# Designing a minibinder against an HTH merR-type domain-containing protein

The target is an HTH merR-type domain-containing protein from Hyphomicrobiales.

Target sequence: MQFTPGQLRETVGISVETYRHWKRVLPPFADRQGYVAGFSIGDLVAARVLRCLTETFGVRAGHLSELSVAIVRLCNASPWAKLIDRDVVIAPEAQTCRMVGHGTESVRDKPIIICPMSPLMMELGSALKGLLPASEQQQFQFPPVEFSDVRRRAGRSS

Starting binder: MSEAEKLIETARKMLKKNRRMARKIKNKRYRPPISFLIDLLELLLDAVEKSSSEERRKQQAQEIIEELASLEKLIEKKLKKQK

Computed backbone of the complex, before any changes:
């Protein structure tokens, strides 16, 4: 499953300017100059987590370099069924994250951010339903190209 | 029937089964997000069916089948707990 940069921006709810900034400072988005389109569902989920950290908690994207790799890895490593029943626990000082059973995190001695994944998955699902109407899907709503090194045309016809 | 068409048909049957089982979940914390995930997987399967590449359809249908199998286990676990 692969999504275009435009589809990512729309389903995640970030501006073109935010997306371009992420490409500059976040390794998971900087891959191959961003001309290699092909975002997974896990990437969309991770991007919604990153939006929450930057927009809700005021974390600067430039400070999320290591965290963004870890978050993208976590969101892509698990079946989606596991994400529904889990929280992502983020330790900003350590630049780490981990996945725990929903509601089971016990904070010991340092500030953490707990991101319940179930509401995130529901929001993403709602956004994808709005993006891919059944009648328009017959014309090519999903990109047919997997990982072309030829330009993705994202800026031309979007 | 091609191998991709068989996999897509298997995924359709799994979607129907998961949806039937999910309706039996009484816990309102789990039923809505599970239902949304089933809807999302169905949407993605519709897109896979329209893909132009037989090999890509096979691979992506198999990925969806694996997600549906994991979701079925979750649903079974939640149904078991409410007995």
């Amino acid at each position: 499953m692969q999504f275009t940069p435009g589809q990512l921006r729309e389903t995640v709810g970030i501006s073109v300017e935010t997306y371009r900034h992420w490409k500059r400072v976040l390794p998971p988005f900087a891959d191959r100059q961003g001309y290699v389109a092909g975002f997974s569902i896990g990437d969309l989920v991770a991007a919604r987590v990153l939006r929450c950290l930057t927009e809700t908690f005021g974390v600067r994207a430039g400070h999320l370099s290591e965290l963004s790799v870890a978050i993208v890895r976590l969101c892509n490593a698990s079946p989606w069924a596991k994400l529904i029943d889990r929280d992502v626990v983020i330790a900003p000082e350590a630049q780490t994250c981990r996945m725990v059973g929903h509601g089971t995190e016990s904070v010991r001695d340092k500030p953490i951010i707990i991101c319940p994944m179930s509401p995130l998955m529901m929001e993403l699902g709602s956004a994808l339903k709005g993006l891919l109407p059944a009648s328009e899907q017959q014309q090519f709503q999903f990109p047919p190209v997997e990982f072309s090194d030829v330009r993705r045309r994202a800026g031309r016809s979007s | 029937m091609s191998e991709a068409e068989k996999l897509i048909e298997t995924a359709r049957k799994m979607l129907k089964k998961n949806r039937r089982m999910a309706r039996k979940i009484k816990n309102k914390r789990y039923r809505p997000p599970i239902s949304f995930l089933i809807d999302l997987l169905e949407l993605l399967l519709d897109a896979v069916e329209k893909s132009s590449s037989e090999e890509r359809r096979k691979q992506q249908a198999q990925e969806i089948i694996e997600e549906l199998a994991s979701l079925e286990k979750l649903i079974e676990k939640k149904l078991k707990k409410q007995k």

All structures and mutation effects described here come from computational predictions, not from measurements.

## P33→I

What happens if isoleucine replaces the binder's P33? Predicted affinity decreases. Early in helix 2, the proline rests against target I84 and M122; with isoleucine, the binder cannot be placed reliably. The compact ring may suit this spot better than a branched side chain. The starting binder remains the working design.

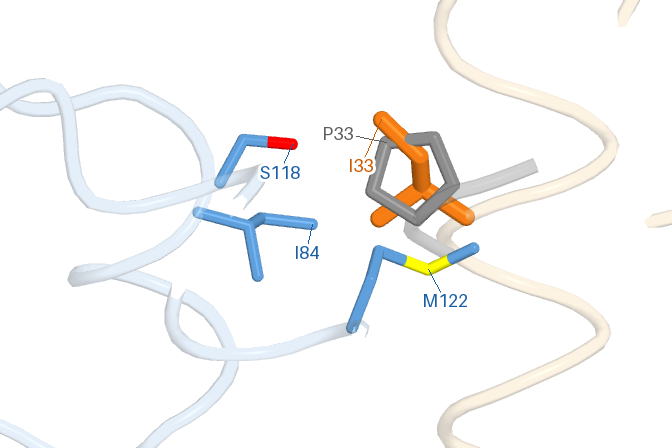
P33→I near target I84, S118 and M122, with the old side chain gray, the new one orange and target residues blue. These views use one predicted model apiece and draw its polar contacts as dashes; some don't hold up in repeat predictions, and the text doesn't count them.

## V48→T

Does a hydroxyl at binder position 48 matter? V48→T leaves predicted affinity essentially unchanged. Neither of these similarly shaped side chains makes lasting contact with the target from helix 2, and valine stays.

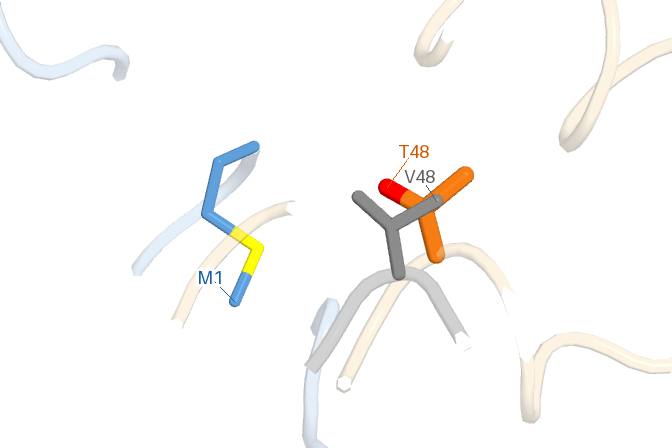
V48→T shown with target M1.

## P33→V/Q60→L

How do valine at 33 and leucine at 60 fare together? They are predicted to destabilize the complex severely. Originally, P33 meets target I84 and M122, while Q60 in helix 3 touches target M1. The mutant has no dependable binding mode. Losing proline is again a suspect, but either mutation could contribute, and both are dropped.

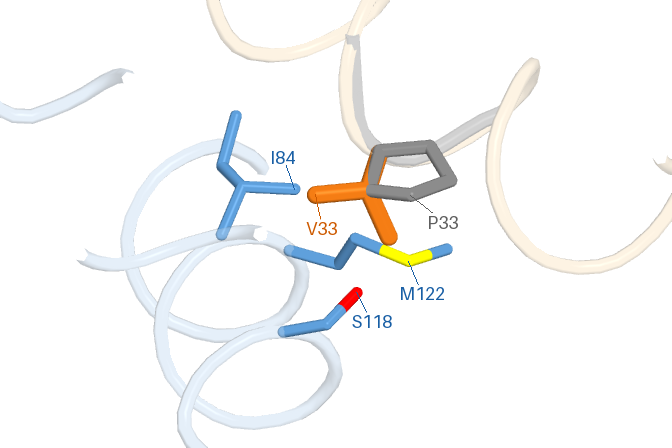
P33→V laid onto the earlier design's pose, with target I84, S118 and M122.

## L43→T/S70→H

What about a smaller residue at 43 and a larger one at 70? This pair is predicted to stabilize the complex and enters the working design. T43 keeps leucine's contact with target L132, and H70 keeps serine's with target P79. Meanwhile, binder P33 and L37 lose touch with target I84. The contacts do not explain the gain or show which mutation is responsible.

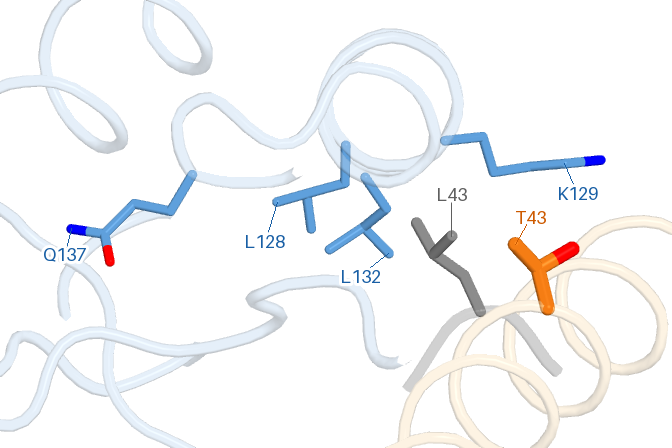
L43→T with target L128, K129, L132 and Q137.

## L44→Y

Can tyrosine stand in for the binder's L44? Predicted affinity falls sharply, so leucine stays. From helix 2, it touches target M1 and L132, whereas tyrosine keeps only M1. The binder shifts: its F36 leaves target M122 and S126, and its Y30 loses a hydrogen bond to target D85, despite new contacts nearby. This greasy site seems to need a closely fitting side chain.

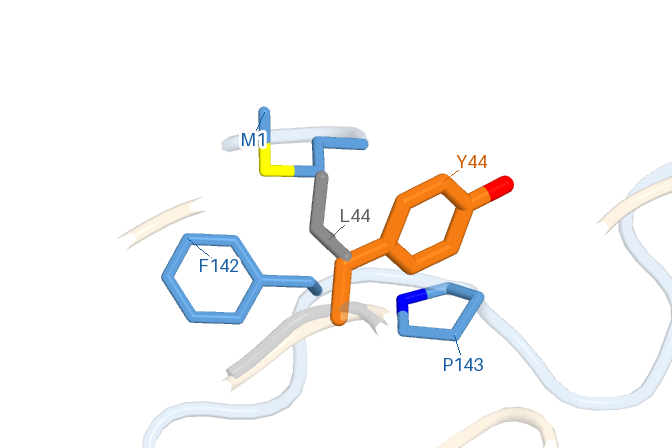
L44→Y with target M1, F142 and P143, the old binder laid onto the new pose.

## S51→N/R56→V

Do the binder's loop residue S51 and helix 3 residue R56 influence binding? S51→N/R56→V makes little difference to predicted affinity. Neither position engages the target consistently, before or after. Binder P33 and L37 regain target I84 without evident benefit, and the working design is unchanged.

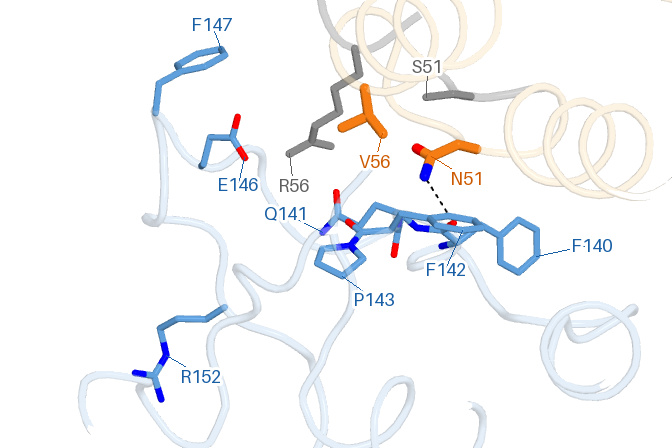
S51→N/R56→V with target F140, Q141, F142, P143, E146, F147 and R152.

## K77→E/K80→E

What does reversing two charges on helix 3 do? Predicted affinity stays about level. Binder K77 sits near the similarly charged target R86, and glutamate removes that pairing without finding a steady partner. Position 80 has none in either form. Any repulsion appears minor, and both lysines remain.

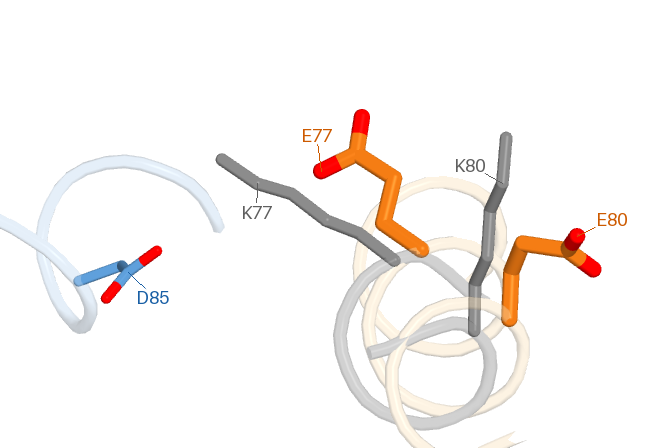
K77→E/K80→E with target D85.

## Y30→K/K78→Y

Can the binder's Y30 and K78 trade residue types? The swap is predicted to be roughly neutral and is not adopted. K30 replaces tyrosine's hydrogen bond to target D85 with a salt bridge, while Y78 trades lysine's salt bridge for a hydrogen bond and close contact. The binder moves, but the aspartate keeps similar partners, which may explain the even result.

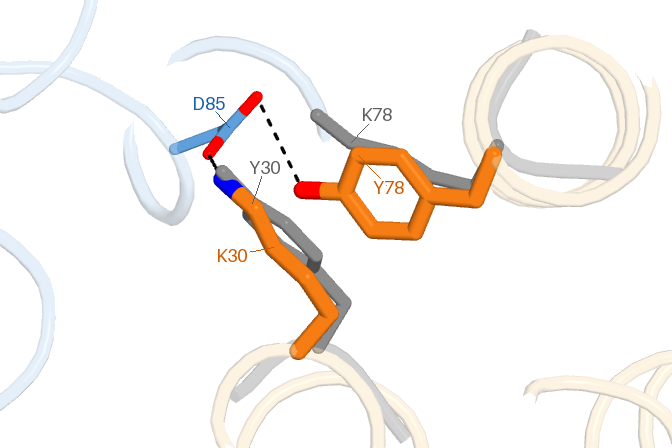
Y30→K/K78→Y with target D85.

## Q60→N/E67→Q

How does helix 3 respond to asparagine at 60 and glutamine at 67? Predicted affinity increases greatly, and both join the working design. N60 preserves the contact with target M1 and adds a hydrogen bond to its backbone. E67 touched target P79 and hydrogen-bonded to the W80 backbone; Q67 lies against P79, W80 and A81 and bonds to the backbones of both W80 and A81.

Amides can donate as well as accept hydrogen bonds, and glutamine avoids burying a charge. That plausibly explains the gain, though the two mutations cannot be credited separately.

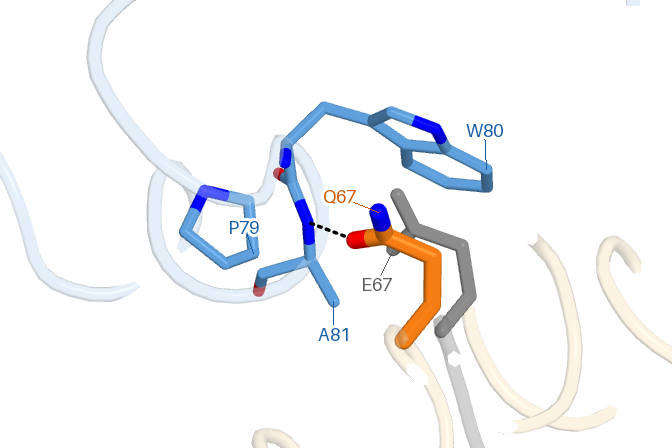
E67→Q with target P79, W80 and A81.

## F36→H/E63→T

What follows from histidine at 36 and threonine at 63? The pair is predicted to destabilize the complex and is set aside. Binder F36, in helix 2, covers target M122 and G125, but histidine reaches only M122. Binder E63 hydrogen-bonds to the target's M1 backbone, a link the shorter threonine loses. Binder Q67 also gives up its bond to target A81. Either mutation could account for the decline.

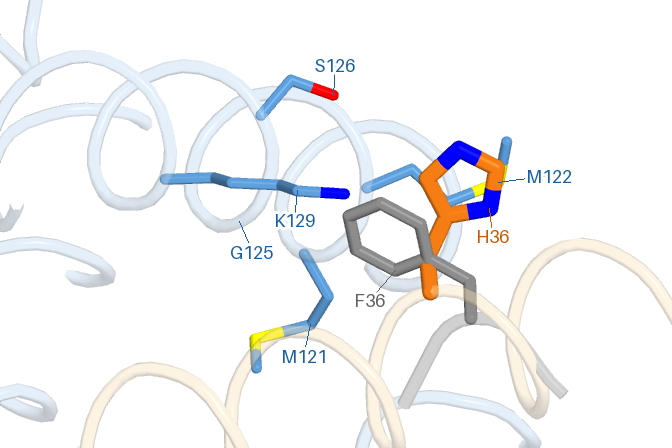
F36→H with target M121, M122, G125, S126 and K129.

## L37→M

Does methionine suit binder position 37? L37→M increases predicted affinity and is carried forward. Leucine touches target A81 and I84; methionine keeps both and extends to W80 and M121. Its longer, flexible side chain probably fills this hydrophobic patch more completely.

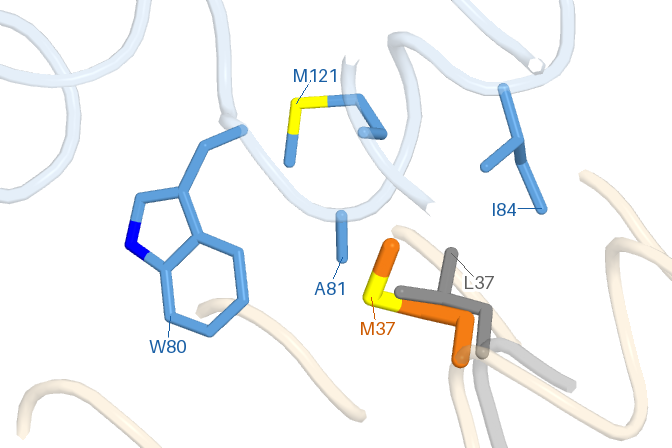
L37→M with target W80, A81, I84 and M121.

## M37→F/L44→A

What if position 37 becomes aromatic while 44 shrinks? M37→F/L44→A brings a large drop in predicted affinity, and neither is kept. F37 loses methionine's contact with target M121. L44, which now meets target M1, W80 and F142, retains only M1 as alanine. The binder shifts, and its L41 and E63 also lose target W80. A rigid ring at 37, a gap at 44, or both may spoil the fit.

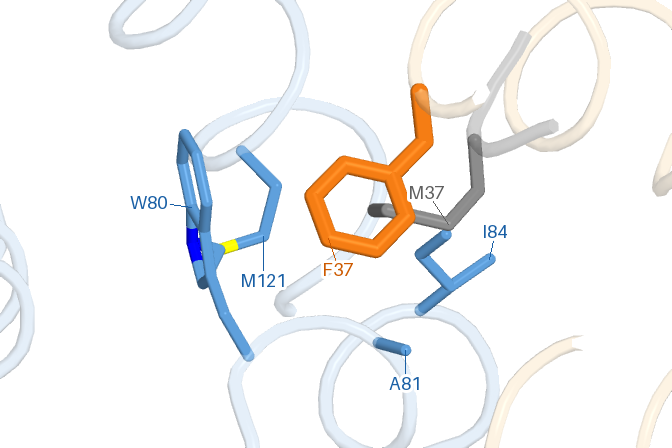
M37→F with target W80, A81, I84 and M121.

## F36→I

Can isoleucine do the job of the binder's F36? The mutation is predicted to destabilize the complex, so phenylalanine remains. Isoleucine holds on to target M122 but misses G125, and the binder repositions. Glycine leaves the target's backbone exposed, a surface that a broad, flat ring probably covers better.

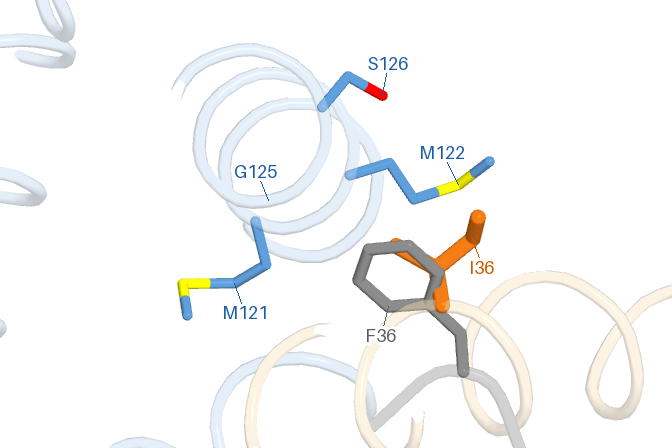
F36→I with target M121, M122, G125 and S126.

## K50→R/L74→M

What do arginine at 50 and methionine at 74 change? Predicted affinity hardly moves, and the working design stands. R50 loses lysine's contact with target Q138. In helix 3, M74 adds target K82 to leucine's partners, I84 and D85. These effects may be small, or may cancel.

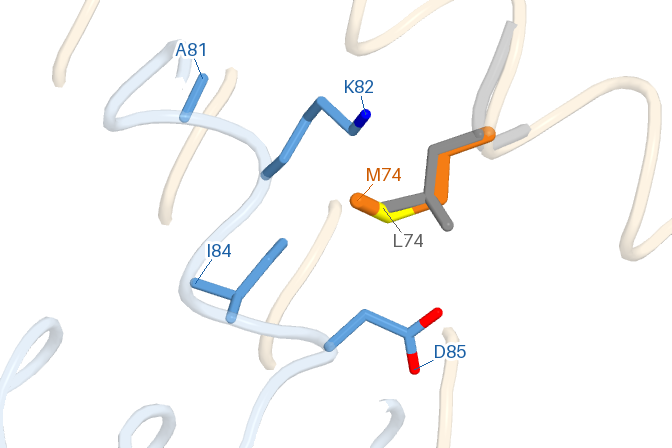
L74→M with target A81, K82, I84 and D85.

## A47→M/L74→Y

Is there room for larger residues at binder positions 47 and 74? With A47→M/L74→Y, predicted affinity decreases, and both are discarded. A47 sits against target F142, whereas methionine meets L131 and L132 instead. Y74 keeps target I84 and D85, but the binder shifts and its K78 loses the salt bridge to D85. Added bulk at either site may force the rearrangement.

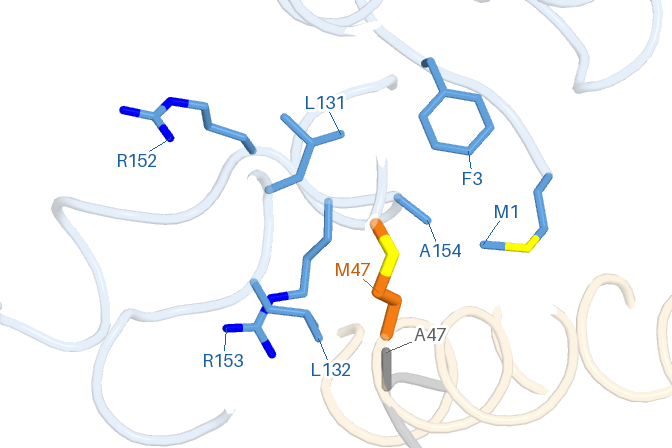
A47→M with target M1, F3, L131, L132, R152, R153 and A154.

## F36→V

How does valine compare with the binder's F36? F36→V lowers predicted affinity and is not retained. Like histidine and isoleucine, valine touches target M122 but not G125. New contacts from binder L40 to target L128 and binder I64 to target M1 do not compensate, again suggesting that phenylalanine's broad face matters.

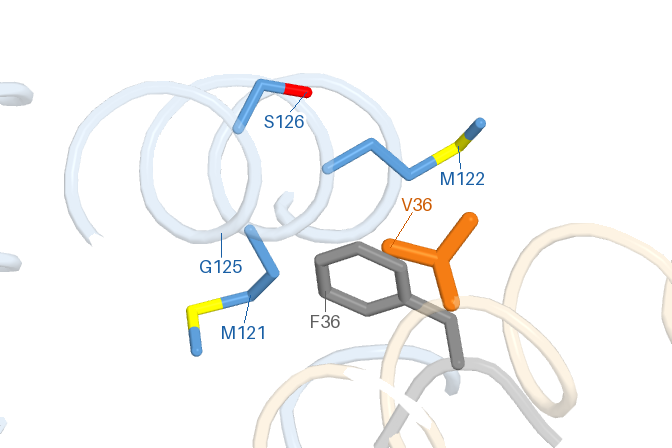
F36→V with target M121, M122, G125 and S126.

## What this target wants from a binder

The best design carries L37→M/L43→T/Q60→N/E67→Q/S70→H. Its interface is confidently modelled, and its predicted affinity is far above the starting binder's.

Final binder: MSEAEKLIETARKMLKKNRRMARKIKNKRYRPPISFMIDLLETLLDAVEKSSSEERRKQNAQEIIEQLAHLEKLIEKKLKKQK

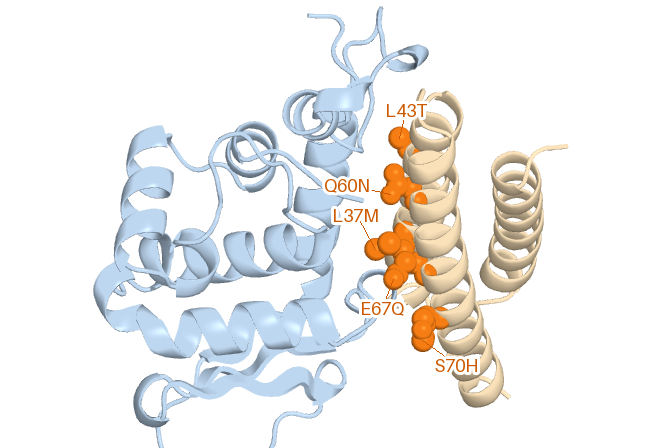
The final complex, with the target pale blue, the binder pale orange and side chains that differ from the start as orange spheres.

On binder helix 2, the predictions favor well-fitted hydrophobic residues: proline at 33 against target I84, phenylalanine at 36 over M122 and G125, methionine at 37 across W80, A81, I84 and M121, and leucine at 44 against M1, W80 and F142.

On helix 3, they favor hydrogen bonds to the target's backbone, from N60 and E63 to target M1 and from Q67 to target W80 and A81. The amides at 60 and 67 are supported only as a pair, as are T43 and H70. Target D85 is met by binder K78, although swapping that residue with Y30 is tolerated.

The predictions argue against branched replacements for P33, smaller residues at 36, tyrosine at 44, and the combinations M37→F/L44→A and A47→M/L74→Y. The mutations tried at binder positions 48, 51, 56, 77 and 80 offer no predicted advantage.